# Mutating a minibinder against a bacterial UDP-sugar hydrolase/5'-nucleotidase

Target sequence: MNGLLEGDRSKVRFVQTNMGRVILAAQIARTGADFGVMSGGGIRDSIESGDITYKSVLRVQPFGNIVVYADMSGKEVIDYLTAVAQMKPDSGAYPQFANVSFVAKEGKLTDLKIKGEPIDPAKTYRMATLSFNATGGDGYPRIDNKPGYVNTGFIDAEVLKEFIQQNSPLDAAAFAPKGEVSWL

Starting binder sequence: GEDLDRDWTIEEVQRAIFQEARRHGIEPSYDEIDRLAPALFRRARRGEGDDLLEEVRLAELERRAR

The two are predicted to dock like this:
């Protein structure tokens, strides 16, 4: 690990973080997802530069949530992300994103893109998230009761550990957010 | 048990709260875990760690009764 993966509660509940990017990149890689979403309160610590142990990863994701995904129409993605964008800073519900960009204004999303492409309401997209949010945790819309939902059985911390090892040495700066999401 | 003879970490307290609530069919928010953890952590540090799970059960039952 080269650099700091920022997971402090004073950051992950207020702004996009490279930790949120890495966690969601790991979930996207495991599931073949197009994009990822999770509540920032699920990120419990940072990872410092140096060698990574399973214990250091468990400090970040200690709860044993399961990596899940849902195949959704673009219309369903718009509705989901519109709801999630309402989650306010200074709350555990504040969202972390990967492969998503938008401007939120007056309760609506403009310029919504997935993997850099404008969203197509009729196209099918795969969203990666965690079982906690999928079942309604932190007030997130439930998706665990819909036809496109898959519970992978993979534990979040194990998926993160494997991703960091497979991409070793991971460069934390390469995952820095670049203003992909904003609220006016 | 053996856990009574060691110092609890705040991470262990937070995990215990999360897991105990889920055993009772309750999905606590991360903000609720943050609110509960400091008091339960102080109790765990005083050697009251066995009571930690009982405190989580009582708190969750009180929420469900509302």
């Amino acid at each position: 690990m080269n650099g700091l993966l920022e997971g402090d509660r004073s950051k992950v509940r207020f702004v996009q973080t490279n930790m949120g990017r890495v966690i969601l990149a790991a979930q996207i890689a495991r599931t073949g997802a197009d994009f990822g979403v999770m509540s920032g309160g699920g990120i419990r610590d940072s990872i410092e530069s140096g060698d990574i142990t399973y214990k250091s990863v468990l400090r970040v994701q200690p709860f044993g949530n399961i990596v899940v995904y849902a195949d959704m129409s673009g219309k369903e993605v718009i509705d989901y992300l519109t709801a999630v964008a309402q989650m306010k800073p200074d709350s555990g519900a504040y969202p972390q994103f990967a492969n998503v960009s938008f401007v939120a204004k007056e309760g609506k999303l403009t310029d919504l893109k997935i993997k850099g492409e404008p969203i197509d309401p009729a196209k099918t997209y795969r969203m990666a998230t965690l079982s906690f949010n999928a079942t309604g945790g932190d007030g997130y819309p439930r998706i665990d009761n819909k036809p496109g939902y898959v519970n992978t059985g993979f534990i979040d911390a194990e998926v993160l550990k494997e991703f960091i090892q497979q991409n070793s040495p991971l460069d934390a700066a390469a995952f820095a957010p670049k203003g992909e999401v904003s609220w006016l | 048990g053996e856990d009574l003879d060691r110092d609890w970490t705040i991470e262990e307290v937070q995990r215990a709260i999360f897991q105990e609530a889920r055993r009772h069919g309750i999905e606590p928010s991360y903000d609720e875990i943050d609110r509960l953890a400091p008091a339960l952590f102080r109790r765990a540090r005083r050697g009251e760690g066995d009571d930690l799970l009982e405190e989580v059960r009582l708190a969750e039952l009180e929420r469900r009764a509302r």

The target sequence comes from the periplasmic bifunctional UDP-sugar hydrolase/5'-nucleotidase of Gammaproteobacteria, and the binder is a helical miniprotein of 66 residues. All structures and binding effects described here are computed, and none has been measured.

The target site combines a basic patch (Arg9, Arg13 and Arg44), an aromatic surface (Phe63 and Phe132) beside Gly41 and Gly42, and a stretch from Thr135 to Asp138. The binder meets it with helix 1, helix 2 and the loop between them. Each mutant is made from the best design so far, called the incumbent, and compared with it.

## Helix 3 and the contact face of helices 1 and 2

L61A shortens a leucine in binder helix 3 that has no steady contact with the target. If tested, this mutant should come out level with the incumbent. Ala61 makes no steady contact either. Elsewhere, binder Arg15 loses its hydrogen bond to the backbone of target Pro62, and binder Ile33 leaves target Phe63, apparently at little cost. The starting design stays.

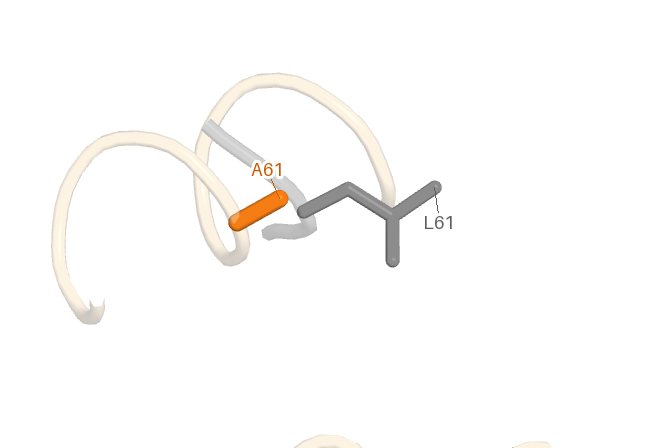
L61A, with the old binder laid onto the new pose, the old side chain gray and the new one orange; target residues, blue in close-ups, are too distant to appear here. The close-ups each come from a single predicted structure, whose polar contacts are dashed; the discussion ignores those that don't recur across predictions.

Y30M replaces a helix 2 tyrosine that lies against target Gly41, Gly42, Phe63 and Phe132, hydrogen-bonds to Asn65, and bonds through its backbone to Asp138. With this mutation, predicted binding is essentially unaffected. Met30 lacks the bond to target Asn65, but keeps the other contacts and also rests against Asp138. A long, flexible side chain can probably cover much the same surface as the ring. Tyr30 is retained.

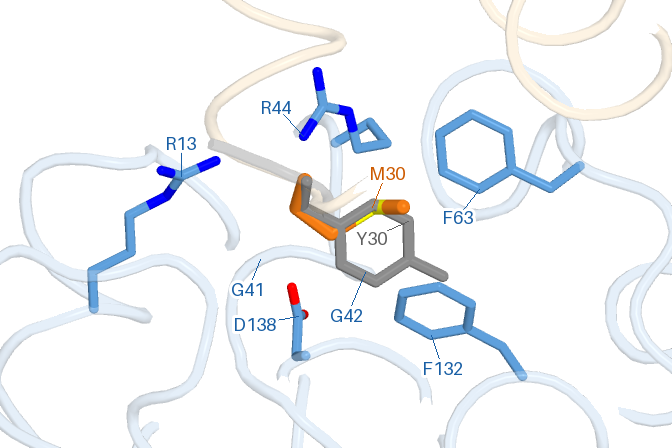
Y30M among target Arg13, Gly41, Gly42, Arg44, Phe63, Phe132 and Asp138.

Q14E+R15E+F18Q+D31N alters both contact helices. Binder Gln14 hydrogen-bonds to target Arg44, binder Arg15 to the backbone of target Pro62, and binder Phe18 sits on target Phe63 and Phe132. Binder Asp31 forms a salt bridge with target Arg13, touches and hydrogen-bonds to Ser91, and bonds to the Gly92 backbone. In terms of predicted binding, the mutant is a step backward and is dropped. It cannot be placed on the target with confidence, so its contacts are unknown. Losing aromatic packing or a charge pair could each hurt, but the effects cannot be separated.

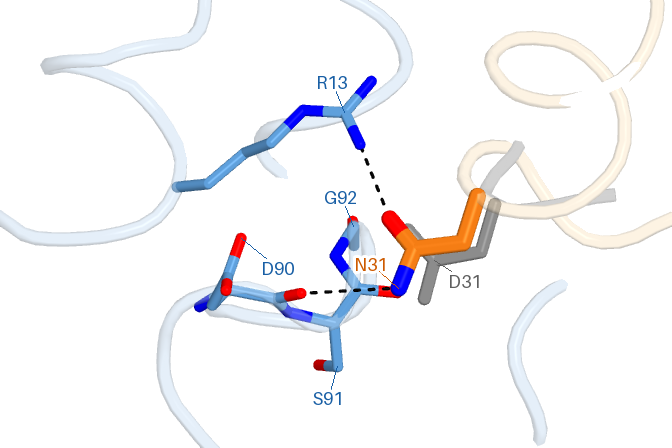
D31N with target Arg13, Asp90, Ser91 and Gly92.

In E2Y+Q14R+E60R+E62W, the only original residue in steady contact is binder Gln14, bonded to target Arg44. Computed binding after these mutations is about the same, so the incumbent stays. Binder Arg14 now puts a positive charge near target Arg44, while the other new residues make no lasting contact. The binder gains contacts from Glu27 to target Gly136 and from Pro28 and Ser29 to target Asp138, and loses those of its Arg15 and Ile33. Gains and losses may cancel.

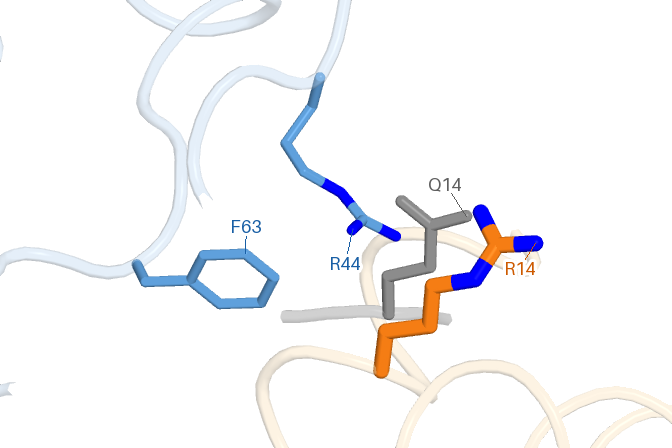
Q14R beside target Arg44 and Phe63.

D31L puts a hydrophobic side chain in place of the aspartate that engages target Arg13, Ser91 and Gly92. The mutant is expected to fall behind the incumbent and is set aside. No reliable bound arrangement emerges. Leucine's side chain can neither pair with arginine nor accept hydrogen bonds, which probably makes it a poor match for this polar spot.

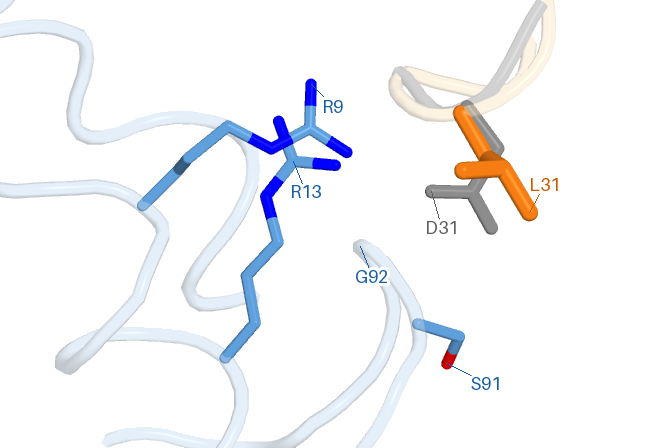
D31L with target Arg9, Arg13, Ser91 and Gly92.

F18Y adds a hydroxyl to the helix 1 ring that rests on target Phe63 and Phe132. Here, modelled binding is essentially unaffected. Tyr18 keeps that packing and hydrogen-bonds to target Asn65. Binder Arg15 also settles against target Pro62 and Phe63, and binder Ser29 against target Asp138. A new hydrogen bond may only repay the cost of taking its partners out of water. The binder keeps Phe18.

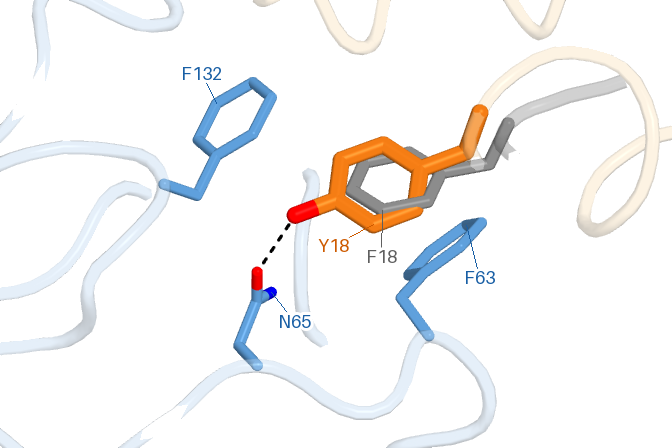
F18Y with target Phe63, Asn65 and Phe132.

D34N neutralizes the helix 2 aspartate that forms salt bridges with target Arg9, Arg13 and Arg44. For predicted binding, this is a step backward from the incumbent, and the mutant's position on the target is uncertain. Asparagine is nearly the same size and shape as aspartate, so the likely cause is the missing negative charge among the arginines. Asp34 stays.

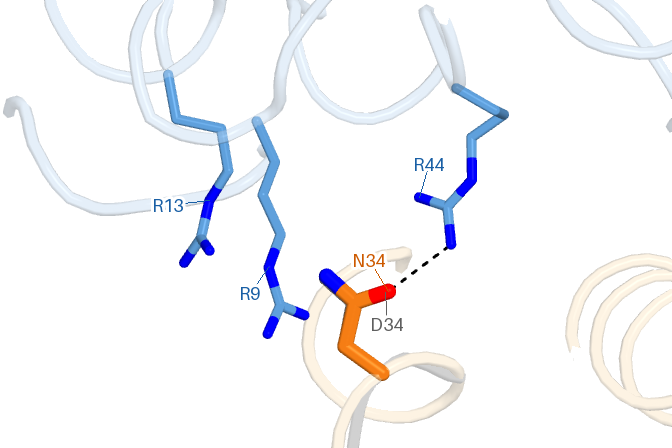
D34N facing target Arg9, Arg13 and Arg44.

Y30W enlarges the ring that lies on target Gly41, Gly42, Phe63 and Phe132 and bonds to Asn65. Binding after Y30W is predicted to be weaker, and tyrosine remains. There is no trustworthy model of the new contacts. Glycines let a side chain approach the target backbone closely, and the broad, rigid indole may not fit that space.

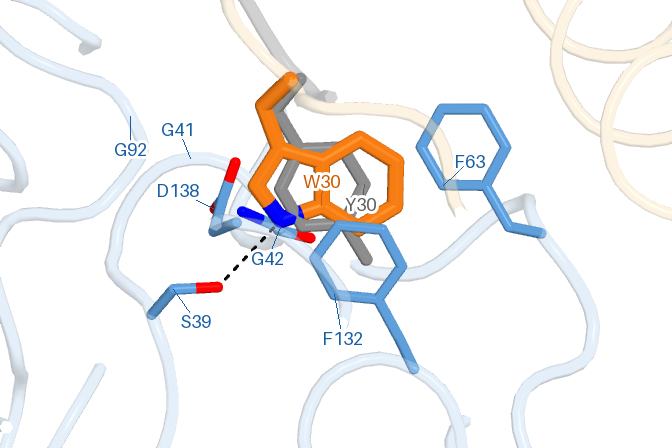
Y30W among target Ser39, Gly41, Gly42, Phe63, Gly92, Phe132 and Asp138.

## The connecting loop and the start of helix 2

E27W replaces a binder loop glutamate that leans on target Phe132. If tested, it should finish level with the incumbent. Trp27 touches both Phe132 and Thr135 of the target, while binder Arg15 trades its hydrogen bond to target Pro62 for packing. Extra nonpolar bulk alone seems to offer little here, and the mutation is not kept.

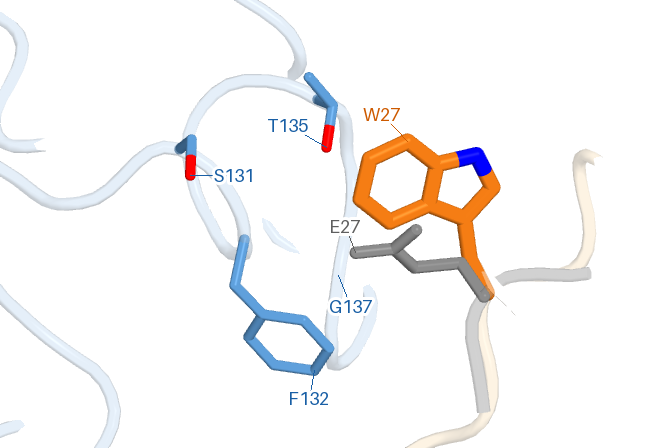
E27W with target Ser131, Phe132, Thr135 and Gly137.

E27R reverses the charge of that same glutamate beside target Phe132. Predicted binding improves greatly, and this mutant becomes the incumbent. Arg27 lies against target Thr135 and hydrogen-bonds to its backbone. Binder Arg22 gains bonds to the backbones of target Phe63 and Gly64, while the binder's Arg15 bond and Ile33 contact disappear. Arginine's reach and hydrogen-bond donors suit exposed backbone carbonyls, so the new bonds may explain the gain in this sequence context.

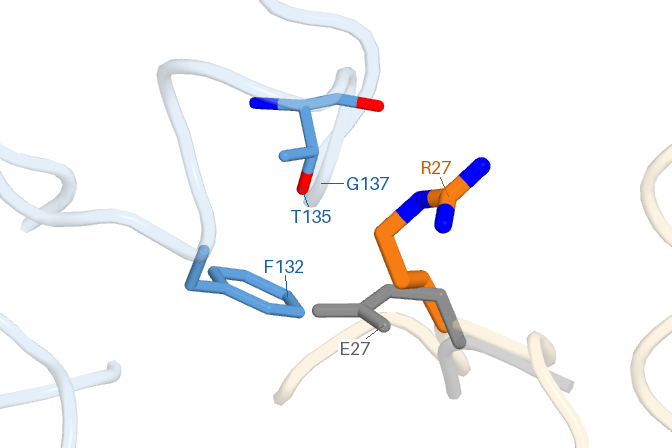
E27R with target Phe132, Thr135 and Gly137.

P28L changes the next loop residue, a proline that only grazes target Phe132. In terms of computed binding, it is an improvement, and the incumbent now carries E27R+P28L. Leu28 forms a backbone-to-backbone hydrogen bond with target Asp138, which binder Ser29 now touches too. Binder Arg27 shifts its packing from target Thr135 to Gly136, and binder Arg22 loses its bond to target Phe63. Removing proline frees a backbone NH and relaxes the chain's geometry, which may matter more than the leucine side chain does.

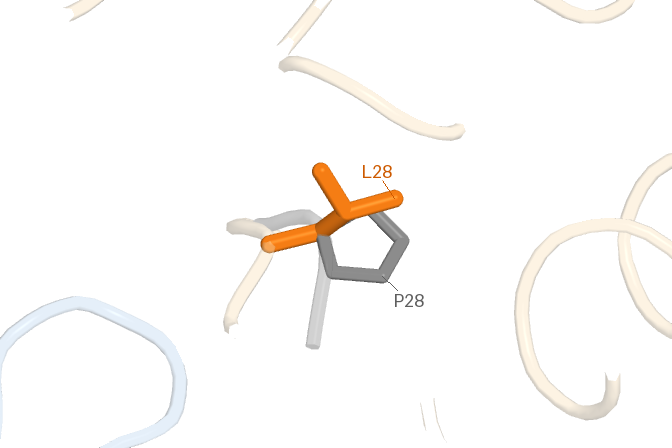
P28L, with no target residue near enough to be drawn.

Y30L puts a branched aliphatic residue where tyrosine covers target Gly41, Gly42, Phe63 and Phe132 and bonds to Asn65. Predicted binding after Y30L is far weaker, so the incumbent holds. Leu30 keeps most contacts and adds packing on target Asp138, but loses Gly42 and Asn65. Binder Leu28 and Ser29 also let go of target Asp138. Methionine lacks the Asn65 bond without penalty, albeit in the starting design, so leucine's shorter reach and branched shape are the likelier cause.

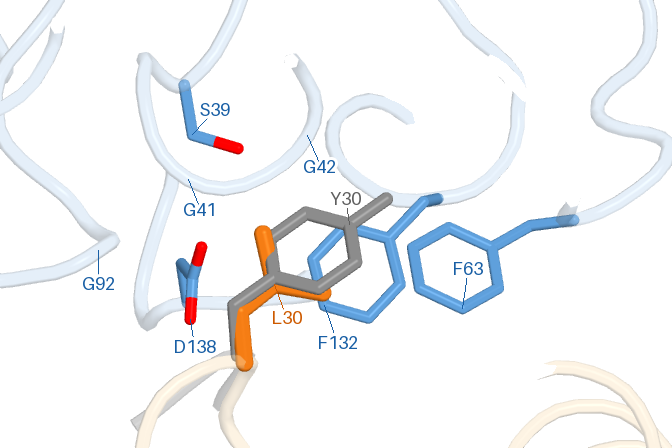
Y30L among target Ser39, Gly41, Gly42, Phe63, Gly92, Phe132 and Asp138.

F18Y+R22N+R27F+L28F changes binder residues that contact, respectively, target Phe63 and Phe132, the Gly64 backbone, Gly136, and the Asp138 backbone. This mutant is expected to come out far behind the incumbent and is discarded. Its placement is too uncertain for contacts to be read. F18Y alone is neutral in the starting design, which points toward the other mutations or their combination without singling out any one.

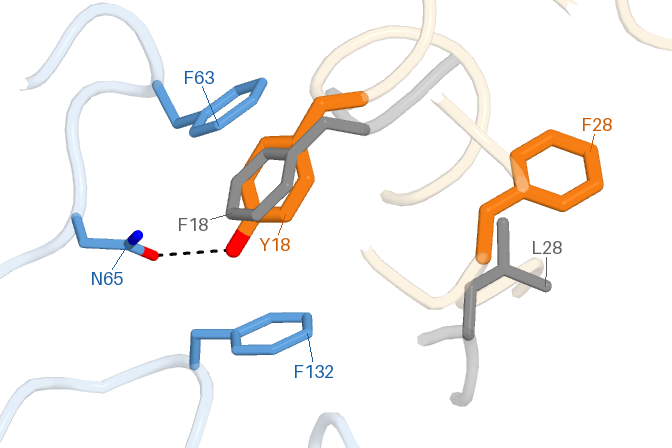
F18Y and L28F, with target Phe63, Asn65 and Phe132.

## Helix 1, the loop and the outlying positions

Q14A+G47K+L53I+L61A removes the glutamine bonded to target Arg44 and changes binder positions with no steady target contact. For predicted binding, it is neither a gain nor a loss, and it is not adopted. Ala14 only brushes target Arg44 and Phe63, and the other new residues stay out of contact. Binder Glu11 now forms a salt bridge with target Arg44, binder Arg15 rests on target Pro62 and Phe63, and binder Leu28 loses its backbone bond. The salt bridge may make up for the lost hydrogen bonds.

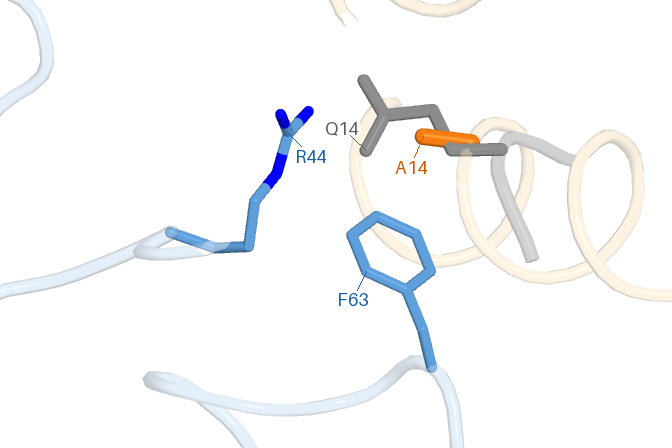
Q14A beside target Arg44 and Phe63.

In V13L+Q14R+R27Q+L53A, binder Gln14 starts out bonded to target Arg44 and binder Arg27 against target Gly136, while the binder's Val13 and Leu53 have no steady contact. Modelled binding after these mutations is weaker, and none is kept. Binder Arg14 sits near target Arg44, binder Gln27 bonds to the backbones of target Thr135 and Gly137, and binder Leu28 and Ser29 lose target Asp138. Charge repulsion may contribute, but Q14R also appears in a neutral mutant, so it cannot take the blame alone.

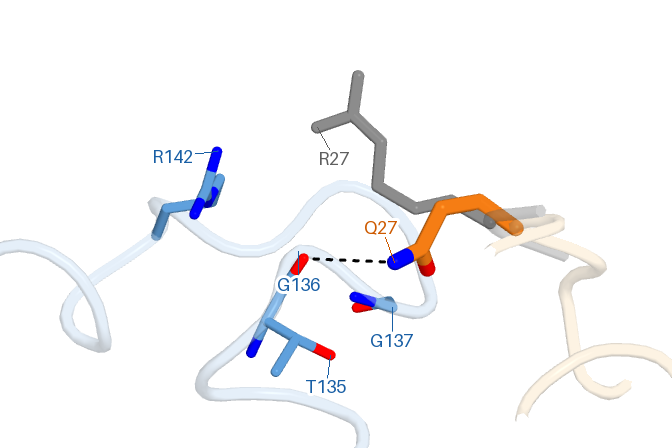
R27Q with target Thr135, Gly136, Gly137 and Arg142.

Q14A+R27E+R42E+D50V again changes the partners of target Arg44 and Gly136, along with binder Arg42 and Asp50, which lack steady contacts. Binding after this set is predicted to be stronger, making it the incumbent. Ala14 lightly touches target Arg44 and Phe63, and binder Glu27 skims target Thr135, Gly136 and Gly137. Binder Glu11 again pairs with target Arg44, binder Arg15 packs against target Pro62, and binder Leu28 loses its backbone bond. The binder's Glu42 and Val50 stay out of contact.

These contacts do not explain the gain, since much the same changes accompany the neutral Q14A mutant. A more negative binder may suit the basic patch, but no mutation is isolated. Notice that Arg27, valuable earlier, is dispensable in this combination.

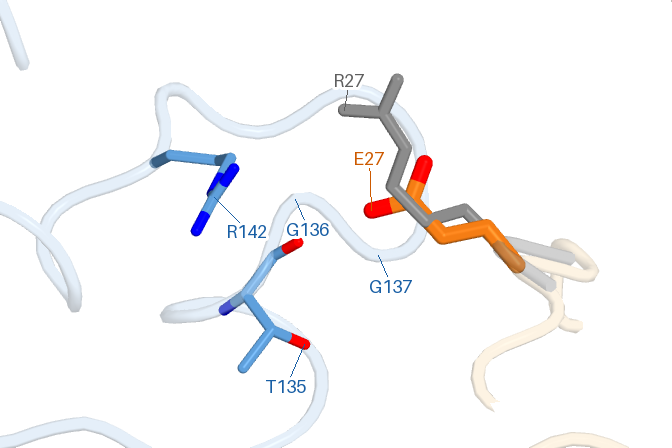
R27E with target Thr135, Gly136, Gly137 and Arg142.

E11Q takes the charge off the helix 1 glutamate now paired with target Arg44. If tested, it should come out behind the incumbent. Gln11 instead hydrogen-bonds to the backbone of target Arg59 and touches Pro62. These contacts apparently fail to replace the salt bridge, which suggests that the charge matters. Glu11 stays.

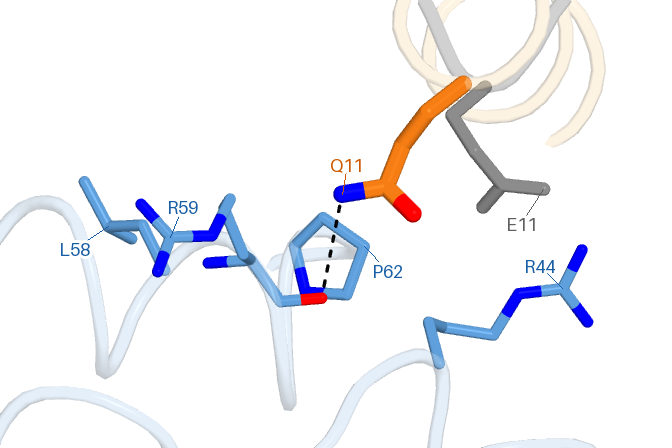
E11Q with target Arg44, Leu58, Arg59 and Pro62.

F18H puts a smaller, polar ring in place of the phenylalanine on target Phe63 and Phe132. With this mutation, computed binding is essentially unaffected, and the incumbent stands. His18 keeps the packing and bonds to target Asn65. Binder Leu28 regains its bond to target Asp138, while binder Arg15 stops packing on target Pro62. As with tyrosine, a flat ring seems to be enough here.

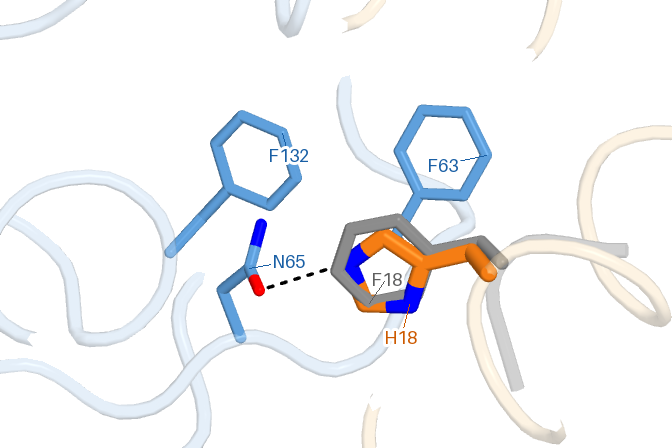
F18H with target Phe63, Asn65 and Phe132.

## The whole interface

The best design overall is the Q14A+R27E+R42E+D50V mutant, predicted to bind far better than the start and modelled with a confident interface. Because binder position 27 returns to glutamate, its net changes are Q14A+P28L+R42E+D50V.

Final binder sequence: GEDLDRDWTIEEVARAIFQEARRHGIELSYDEIDRLAPALFERARRGEGVDLLEEVRLAELERRAR

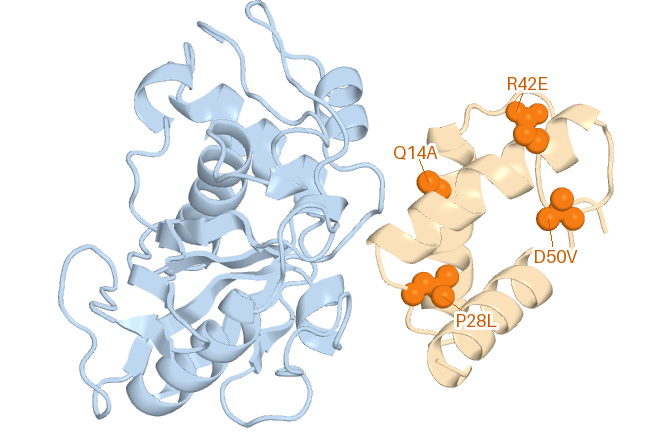
The final complex, with the target pale blue, the binder pale orange and the side chains that differ from the start as orange spheres.

The predictions favor carboxylates facing the target's basic patch: binder Asp34 against target Arg9, Arg13 and Arg44, binder Asp31 against target Arg13, Ser91 and Gly92, and binder Glu11 against target Arg44. Over target Phe63 and Phe132, they favor tyrosine or methionine at binder position 30 and a ring at position 18, where phenylalanine, tyrosine and histidine perform alike. Binder Arg15 and Arg22 add hydrogen bonds to the target backbone from Pro62 to Gly64, though neither is mutated alone.

In the binder loop, the predictions prefer leucine to proline at position 28, while the choice at 27 depends on the rest of the sequence. Alanine is acceptable at binder position 14, whereas arginine there brings like charges together with no sign of benefit. The binder changes to avoid, by these predictions, are neutralizing Glu11 or Asp34, making Asp31 hydrophobic, and placing leucine or tryptophan at position 30.